The starting design is a nanobody modelled against an anti-sigma factor antagonist, and it sits mainly on the target's loops.

Target: MKTALIDLKTVARDARGLRVSLAGELDLYTAEQVGPRLRELAGFGHRNIVLDLCGLSFCDSAGIDLFIRLHRRCRAEGTRLLLCDVPPLVAKSMRVLAADRDLQFVVS

Starting nanobody: QVQLVESGGALVQPGGSLRLSCAASGFTDPIIMTRWYRQAPGKEREWVAGIYYDDGETSYEDSVEGRFTISRDDARNTVYLQMNSLKPEDTAVYYCTKTVLNVSTGLLYKYWGQGTQVTVSS

Folding the sequences together gives this model.
């Protein structure tokens, strides 16, 4: 049995934005674990949410779907979602699976 | 007591222009951003435009960029949404919101106006 541990932490919060780290493996099971909290954070009305993905070791199509849905929620709220420090293999998967180039990527 | 009052909504023909106003009173905490939202019949509320007070940056939803302009008049404590080249799909109730920062807790609070109806129809 694969142990799919995921860790979601609020790193910083102020008037200019919310910084959240997501570390571990993101698959169907772990996306269900963190999805509700991410949607809640998106609803607070921050200007920006920076999602720090430097610790993300695995992300399949369920994880990428989570990011696409989170982006849509942020867009509806007027919040800018920035995916920060996305690991190369995860970034490749996102490009292959996300034909829409609306996701915004940044590096620290 | 905090109040947000939108005005300027009207019936206009396609291609017309309107300017919406959002007047604010009673705020004691710093306002850090103003955003406009709209809700068309049978649709979810959607963000339209925003202005951020720390750097003056403006941003727009893709379908309105180039047609709508958000601006501030600090002397009147009012934010405007200039809407040009209006289309039937812009028909909606437009809501002004202001977000304030409670400096003691660091939490954000969002205040909503009552909305103003914009109808674009021939």
């Amino acid at each position: 049995m694969k142990t799919a541990l995921i860790d979601l932490k609020t790193v910083a919060r102020d008037a200019r934005g919310l910084r959240v780290s997501l570390a571990g493996e993101l698959d169907l099971y772990t996306a269900e674990q963190v999805g509700p909290r991410l949607r809640e954070l998106a609803g607070f009305g921050h200007r920006n949410i920076v999602l720090d993905l430097c610790g993300l070791s695995f992300c399949d199509s369920a994880g990428i779907d989570l990011f696409i849905r989170l982006h849509r929620r942020c867009r509806a709220e007027g919040t800018r979602l920035l995916l920060c420090d996305v690991p190369p293999l995860v970034a490749k998967s996102m490009r292959v699976l996300a034909a829409d180039r609306d996701l915004q990527f940044v590096v620290s | 007591q905090v109040q947000l009052v939108e005005s300027g909504g009207a019936l206009v023909q396609p291609g017309g222009s309107l300017r919406l106003s959002c007047a604010a009173s009673g705020f004691t905490d710093p306002i850090i951003m103003t955003r406009w939202y709209r809700q068309a019949p049978g649709k979810e509320r959607e963000w339209v435009a925003g202005i951020y007070y720390d750097d003056g940056e403006t941003s727009y939803e893709d379908s309105v960029e180039g047609r709508f302009t958000i601006s501030r008049d600090d002397a009147r404590n009012t934010v405007y949404l200039q809407m040009n080249s209006l289309k039937p799909e812009d028909t909606a109730v437009y809501y002004c919101t202001k977000t304030v920062l409670n400096v003691s807790t660091g939490l954000l609070y969002k205040y909503w106006g009552q909305g103003t109806q914009v109808t674009v129809s021939s």

Residues are numbered sequentially along each chain, not by an antibody scheme. The binder's CDR2 surrounds target R47 with Y52, D54, D55 and E57. In CDR1, R35 hydrogen-bonds to the target backbone at G45, H46 and G78. Framework residues Y37 and W47 lie against target E77, which also pairs with K110 of CDR3.

All structures and outcomes here are computed, not measured. Each step alters the running best, initially the starting design.

## Step 1: L107E

Problem: L107 in CDR3 only grazes target R13. What does L107E do?

Solution: Predicted affinity rises, and the change is carried forward. E107 forms a salt bridge with target R37, plausibly putting an underused position to work. The binder also shifts, moving its M33 off target R47, so the bridge may not be the whole reason.

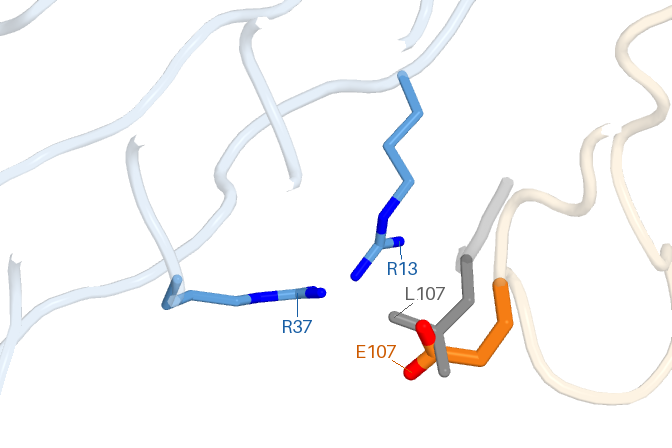
L107E near target R13 and R37, with the old binder laid onto the new pose, the old side chain gray, the new orange and target residues blue. Each close-up shows one of several predicted models, with close polar atoms joined by dashes; the description keeps to bonds found in a majority of the models.

## Step 2: M33G/K110L

Problem: M33 in CDR1 now rests against target F44, G45 and H46. Binder K110 contacts target F44 and hydrogen-bonds to the backbone of target G43. How does M33G/K110L fare?

Solution: Predicted affinity falls. In a shifted pose, G33 has no lasting contact and L110 leans on target G45. Lost packing and the lost hydrogen bond could both contribute.

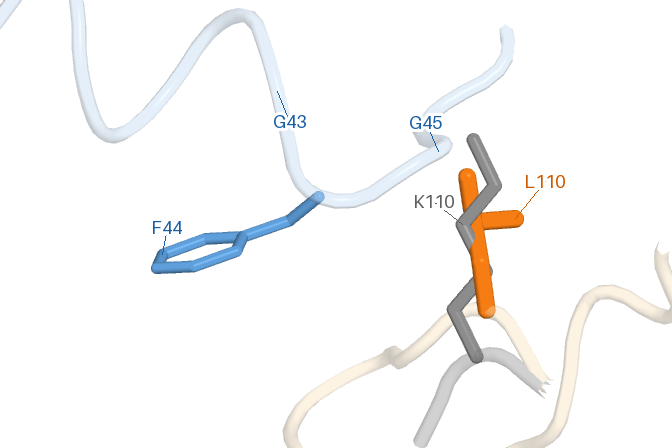
K110L near target G43, F44 and G45, with the old binder laid onto the new pose.

## Step 3: M33N/Y109L

Problem: Binder M33 covers target F44 through H46, while Y109 in CDR3 just brushes F44. What follows from M33N/Y109L?

Solution: The pair is computed to be favorable and joins the running best. N33 hydrogen-bonds to the target backbone at F44 and G45, and binder T99 at F44, although binder E107 loses its salt bridge. L109 remains peripheral. An amide suits exposed backbone, making N33 the likelier cause, but neither change is isolated.

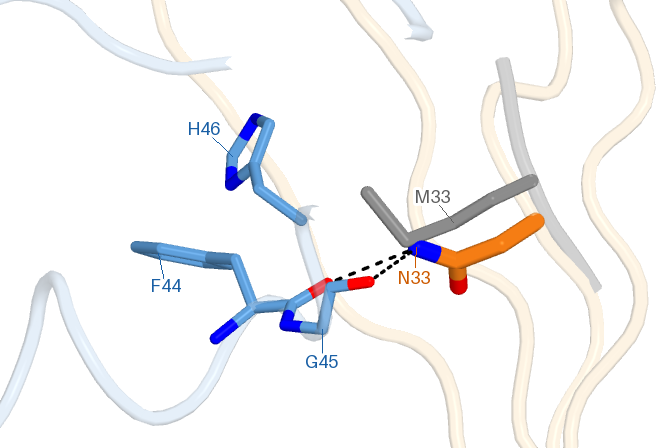
M33N beside target F44, G45 and H46.

## Step 4: Y52I/E107D

Problem: Y52 in CDR2 lies against target R47, and binder E107 now only skims target R13. What is the effect of Y52I/E107D?

Solution: Predicted affinity falls sharply. The binder cannot be placed reliably, so there are no new contacts to explain the loss.

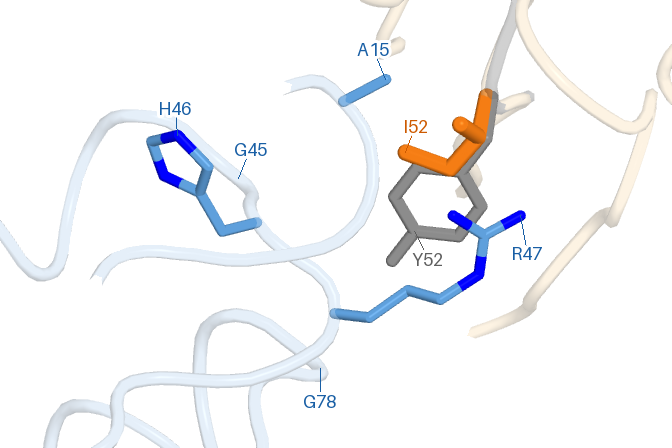
Y52I laid onto the earlier pose, near target A15, H46 and R47.

## Step 5: Y52T

Problem: Y52T alone replaces the binder's ring beside target R47 with a small polar side chain. How does the prediction respond?

Solution: Predicted affinity is much lower. T52 contacts target A15 instead, and binder D54 loses its salt bridge to target R47. The ring probably holds that arginine where the neighboring acids can reach it.

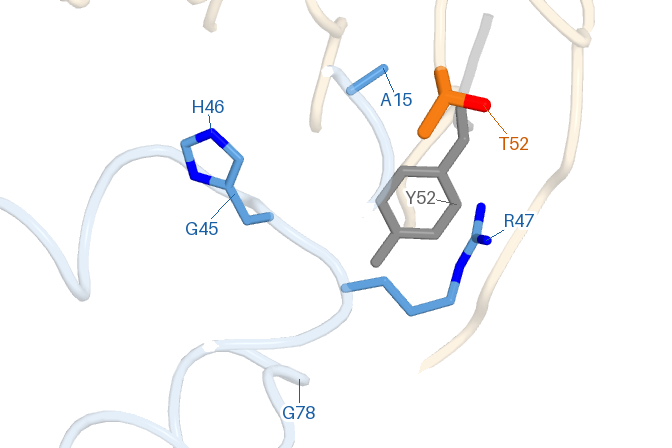
Y52T among target A15, G45 and R47.

## Step 6: Y52Q/G106E

Problem: Binder Y52 flanks target R47, and the backbone of G106 in CDR3 hydrogen-bonds to target R13. What does Y52Q/G106E bring?

Solution: It is predicted to be highly damaging. E106 keeps the backbone bond, but Q52 hardly reaches target R47, and binder D54 loses its bridge. A flexible amide seems a poor substitute for the ring, though G106E may add a cost.

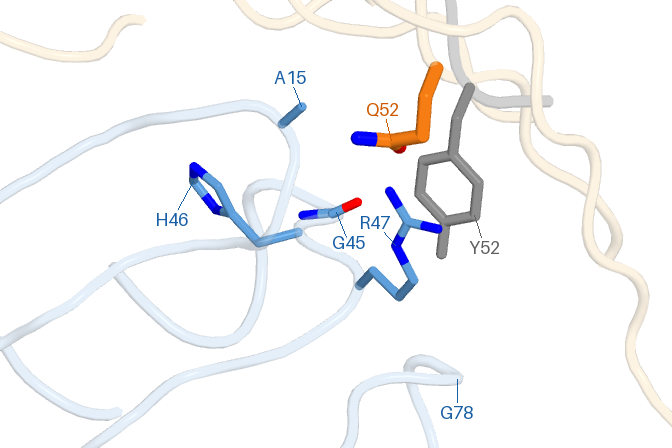
Y52Q near target G45, H46 and R47.

## Step 7: D55Y/E57Y

Problem: D55 and E57 in CDR2 both form salt bridges with target R47. What happens with D55Y/E57Y?

Solution: Predicted affinity decreases greatly, and no dependable pose emerges. Removing two negative charges beside an arginine while adding two bulky rings is a plausible cause.

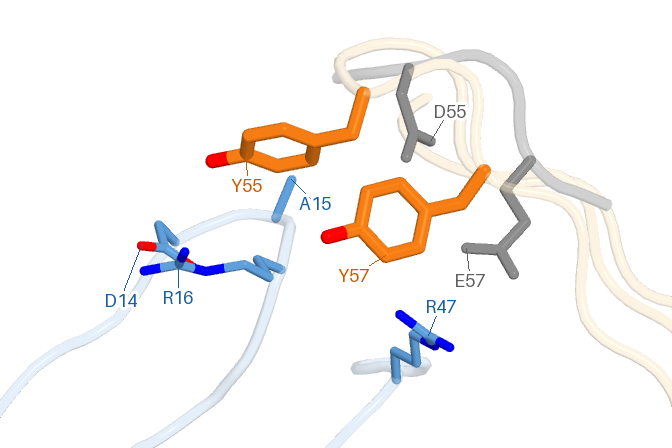
D55Y/E57Y near target R16 and R47.

## Step 8: Y52V

Problem: Y52V puts a compact hydrophobic group where the binder's tyrosine meets target R47. How does it compare?

Solution: It is computed to be strongly unfavorable. Like threonine, V52 settles against target A15, and binder D54 no longer pairs with target R47. Hydrophobicity apparently cannot replace the ring's reach and flat face.

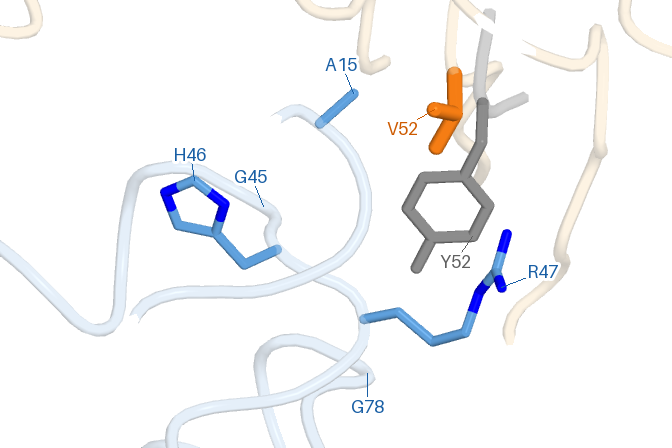
Y52V with target A15, H46 and R47.

## Step 9: N33T/R35L

Problem: Binder N33 bonds to the target backbone at F44 and G45. Binder R35 touches target G45 and holds target E77 by a salt bridge and a bond to its backbone. What does N33T/R35L do?

Solution: Predicted affinity is far lower, and the pose becomes uncertain. Leucine cannot make arginine's polar contacts and threonine is shorter than asparagine, so either change may be responsible.

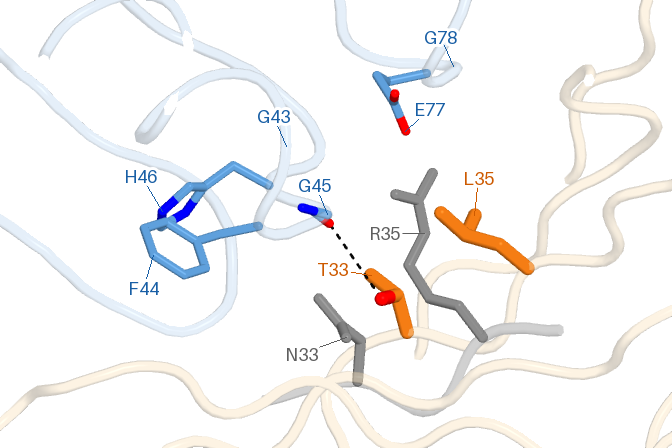
N33T/R35L near target F44, G45 and E77.

## Step 10: K110S

Problem: K110 in CDR3 runs along target F44 and bonds to the backbone of target G43. How does K110S fare?

Solution: Predicted affinity decreases. S110 scarcely meets either residue, and binder R35 switches its hydrogen bond from the backbone of target E77 to that of G43. Lysine likely suits this spot by combining a long nonpolar stem with a hydrogen-bonding tip.

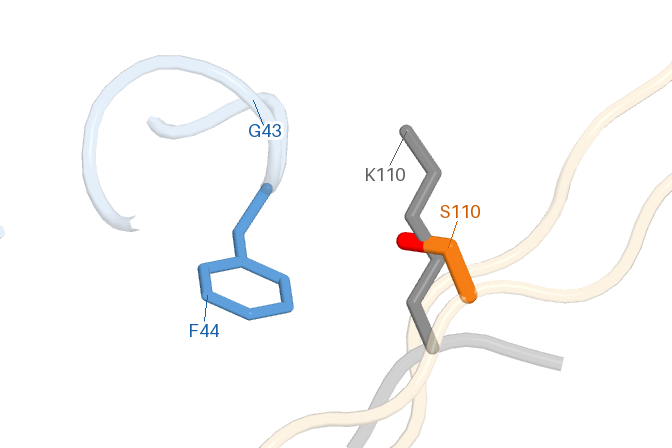
K110S beside target G43 and F44.

## Step 11: E57W/L109I

Problem: Binder E57 lies against target R47 in a salt bridge, and binder L109 grazes target F44. What comes of E57W/L109I?

Solution: The pair is predicted to be tolerated, with no clear gain, and is not carried forward. W57 retains contact with target R47, while I109 stays marginal. This salt bridge seems dispensable, perhaps because binder D54 and D55 still supply charge.

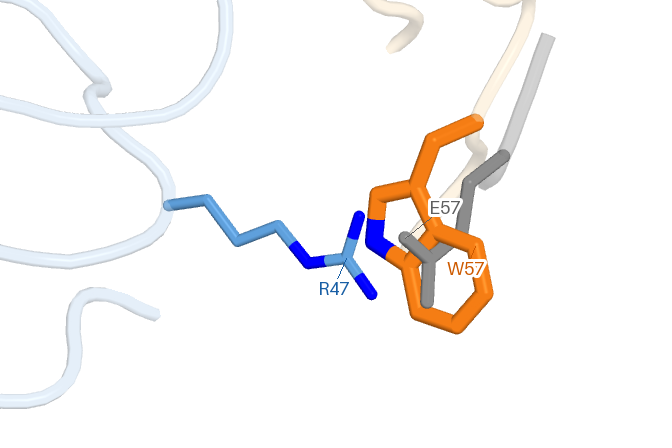
E57W beside target R47.

## Step 12: R35N/Y52D

Problem: Binder R35 grips target E77, and binder Y52 supports target R47. What is the result of R35N/Y52D?

Solution: Predicted affinity falls steeply. N35 loses target E77. D52 forms a salt bridge with target R47, but binder D54 gives up its own. Trading one bridge for another probably cannot repay the loss of both arginine and ring.

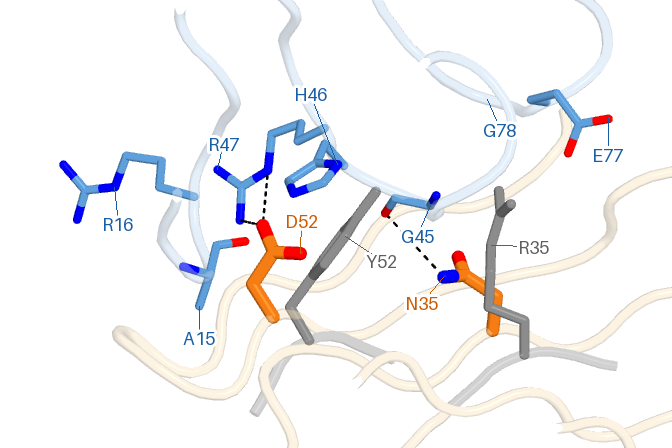
R35N/Y52D near target A15, G45, R47 and E77.

## Step 13: L101Q

Problem: L101 in CDR3 rests on target R13. What does L101Q do?

Solution: Predicted affinity is essentially unchanged, and the running best keeps leucine. Q101 makes only glancing contact with target R13, suggesting that this packing contributes little.

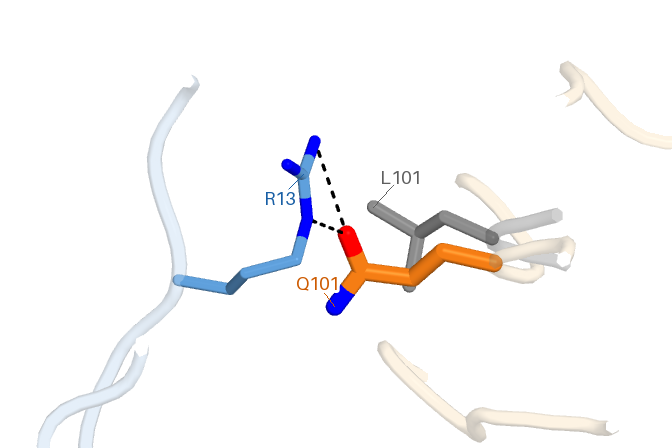
L101Q beside target R13.

## Step 14: R35N/G106E

Problem: Binder R35 engages target G45 and E77, and the backbone of binder G106 bonds to target R13. How does R35N/G106E compare?

Solution: It is predicted to be severely damaging. N35 only brushes target G45, and E106 lacks the backbone bond. Asparagine is short and neutral, so losing target E77 is a likely cause, although G106E may share the blame.

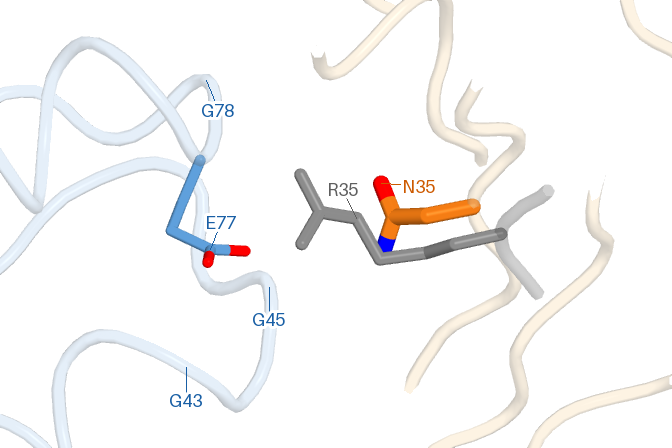
R35N near target G45, E77 and G78.

## Step 15: I32P/N33V

Problem: In CDR1, I32 contacts target A15, and N33 bonds to the backbone of target F44 and G45. What follows from I32P/N33V?

Solution: Predicted affinity is much lower, with no trustworthy pose. Valine's side chain cannot hydrogen-bond and proline may distort the loop, but their effects cannot be separated.

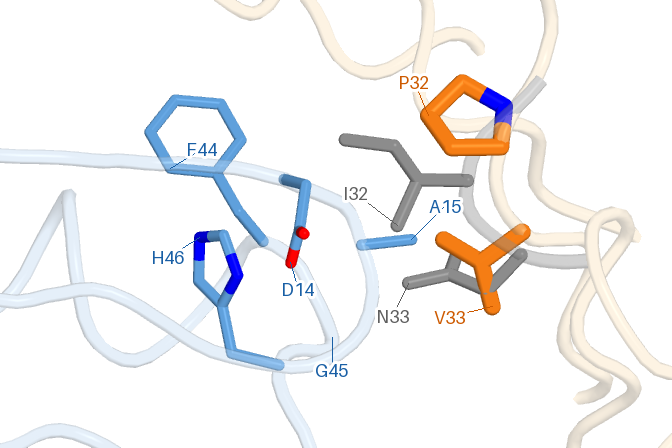
I32P/N33V near target A15, F44 and G45.

## Step 16: E57D/L108E

Problem: Binder E57 pairs with target R47, while L108 in CDR3 nestles among target R13, F44 and H46. What does E57D/L108E do?

Solution: Predicted affinity increases, and both changes enter the running best. E108 keeps leucine's contacts, adding a salt bridge to target R13 and a hydrogen bond to target H46. Binder E107 regains target R37. Since D57 hardly reaches target R47, E108 is the more plausible source of the gain, though it is not tested alone.

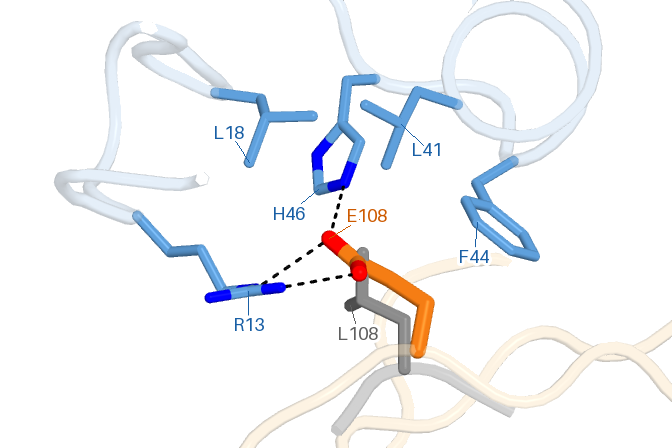
L108E among target R13, F44 and H46.

## Step 17: D55Y

Problem: D55 in CDR2 forms a salt bridge with target R47. What does D55Y do by itself?

Solution: It is computed to be unfavorable. Y55 rests on target R16, and binder D54 also loses target R47. Binder D57 picks up a bridge to that arginine, but one apparently does not make up for two.

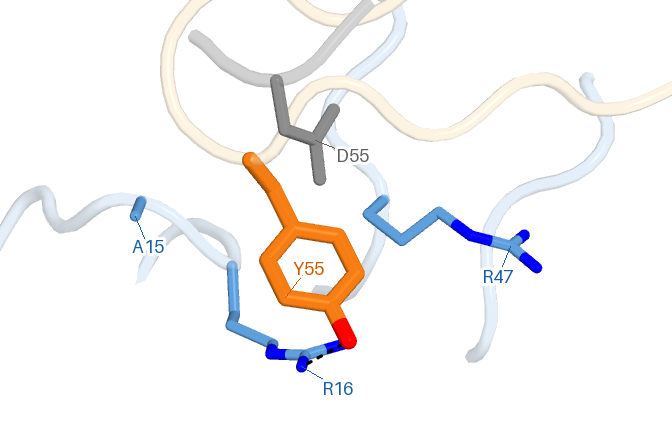
D55Y near target A15, R16 and R47.

## Step 18: N33G/G106Q

Problem: Binder N33 bonds to the backbone of target F44 and G45, and binder G106 to target R13. How does N33G/G106Q fare?

Solution: Predicted affinity decreases sharply. Q106 preserves its backbone bond, whereas G33 makes no stable contact. The missing amide is the likeliest explanation, though replacing glycine might also strain CDR3.

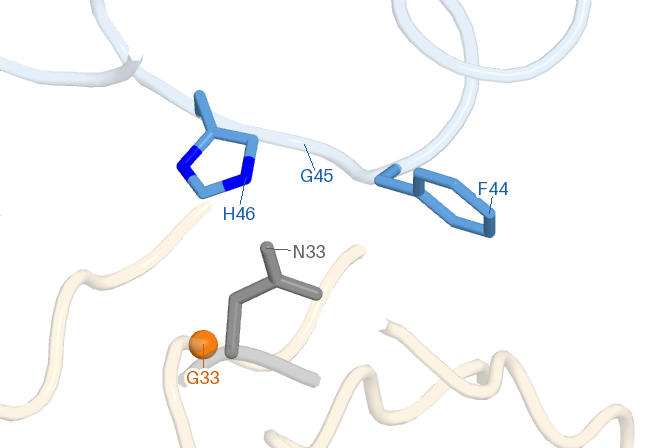
N33G beside target F44, G45 and H46.

## The resulting design

The overall best comes from step 16 and carries M33N/E57D/L107E/L108E/Y109L. Its predicted affinity is far higher than that of the start, and its interface is modelled with confidence.

Final nanobody: QVQLVESGGALVQPGGSLRLSCAASGFTDPIINTRWYRQAPGKEREWVAGIYYDDGDTSYEDSVEGRFTISRDDARNTVYLQMNSLKPEDTAVYYCTKTVLNVSTGEELKYWGQGTQVTVSS

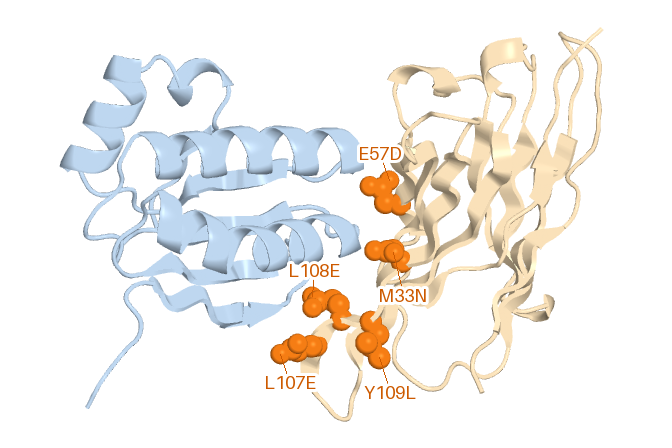
The whole final complex, with the target pale blue, the binder pale orange and side chains that differ from the start as orange spheres.

The predictions favor a binder that hydrogen-bonds to the target's backbone from G43 to G45, using a short amide at binder position 33 and a long lysine at 110, supported by T99. For target E77, they favor arginine at 35 alongside framework Y37 and W47.

They also favor acids facing the target's arginines. Target R47 is best served by tyrosine at binder position 52 with aspartates at 54 and 55, while glutamates at 107 and 108 meet target R37 and R13 respectively. Binder positions 57, 101 and 109 appear more forgiving.

The changes to avoid are those that remove the ring at 52, the charge at 55 or the lysine at 110. Replacing binder N33, R35 or G106 also looks costly in the predictions, although that evidence comes only from paired changes.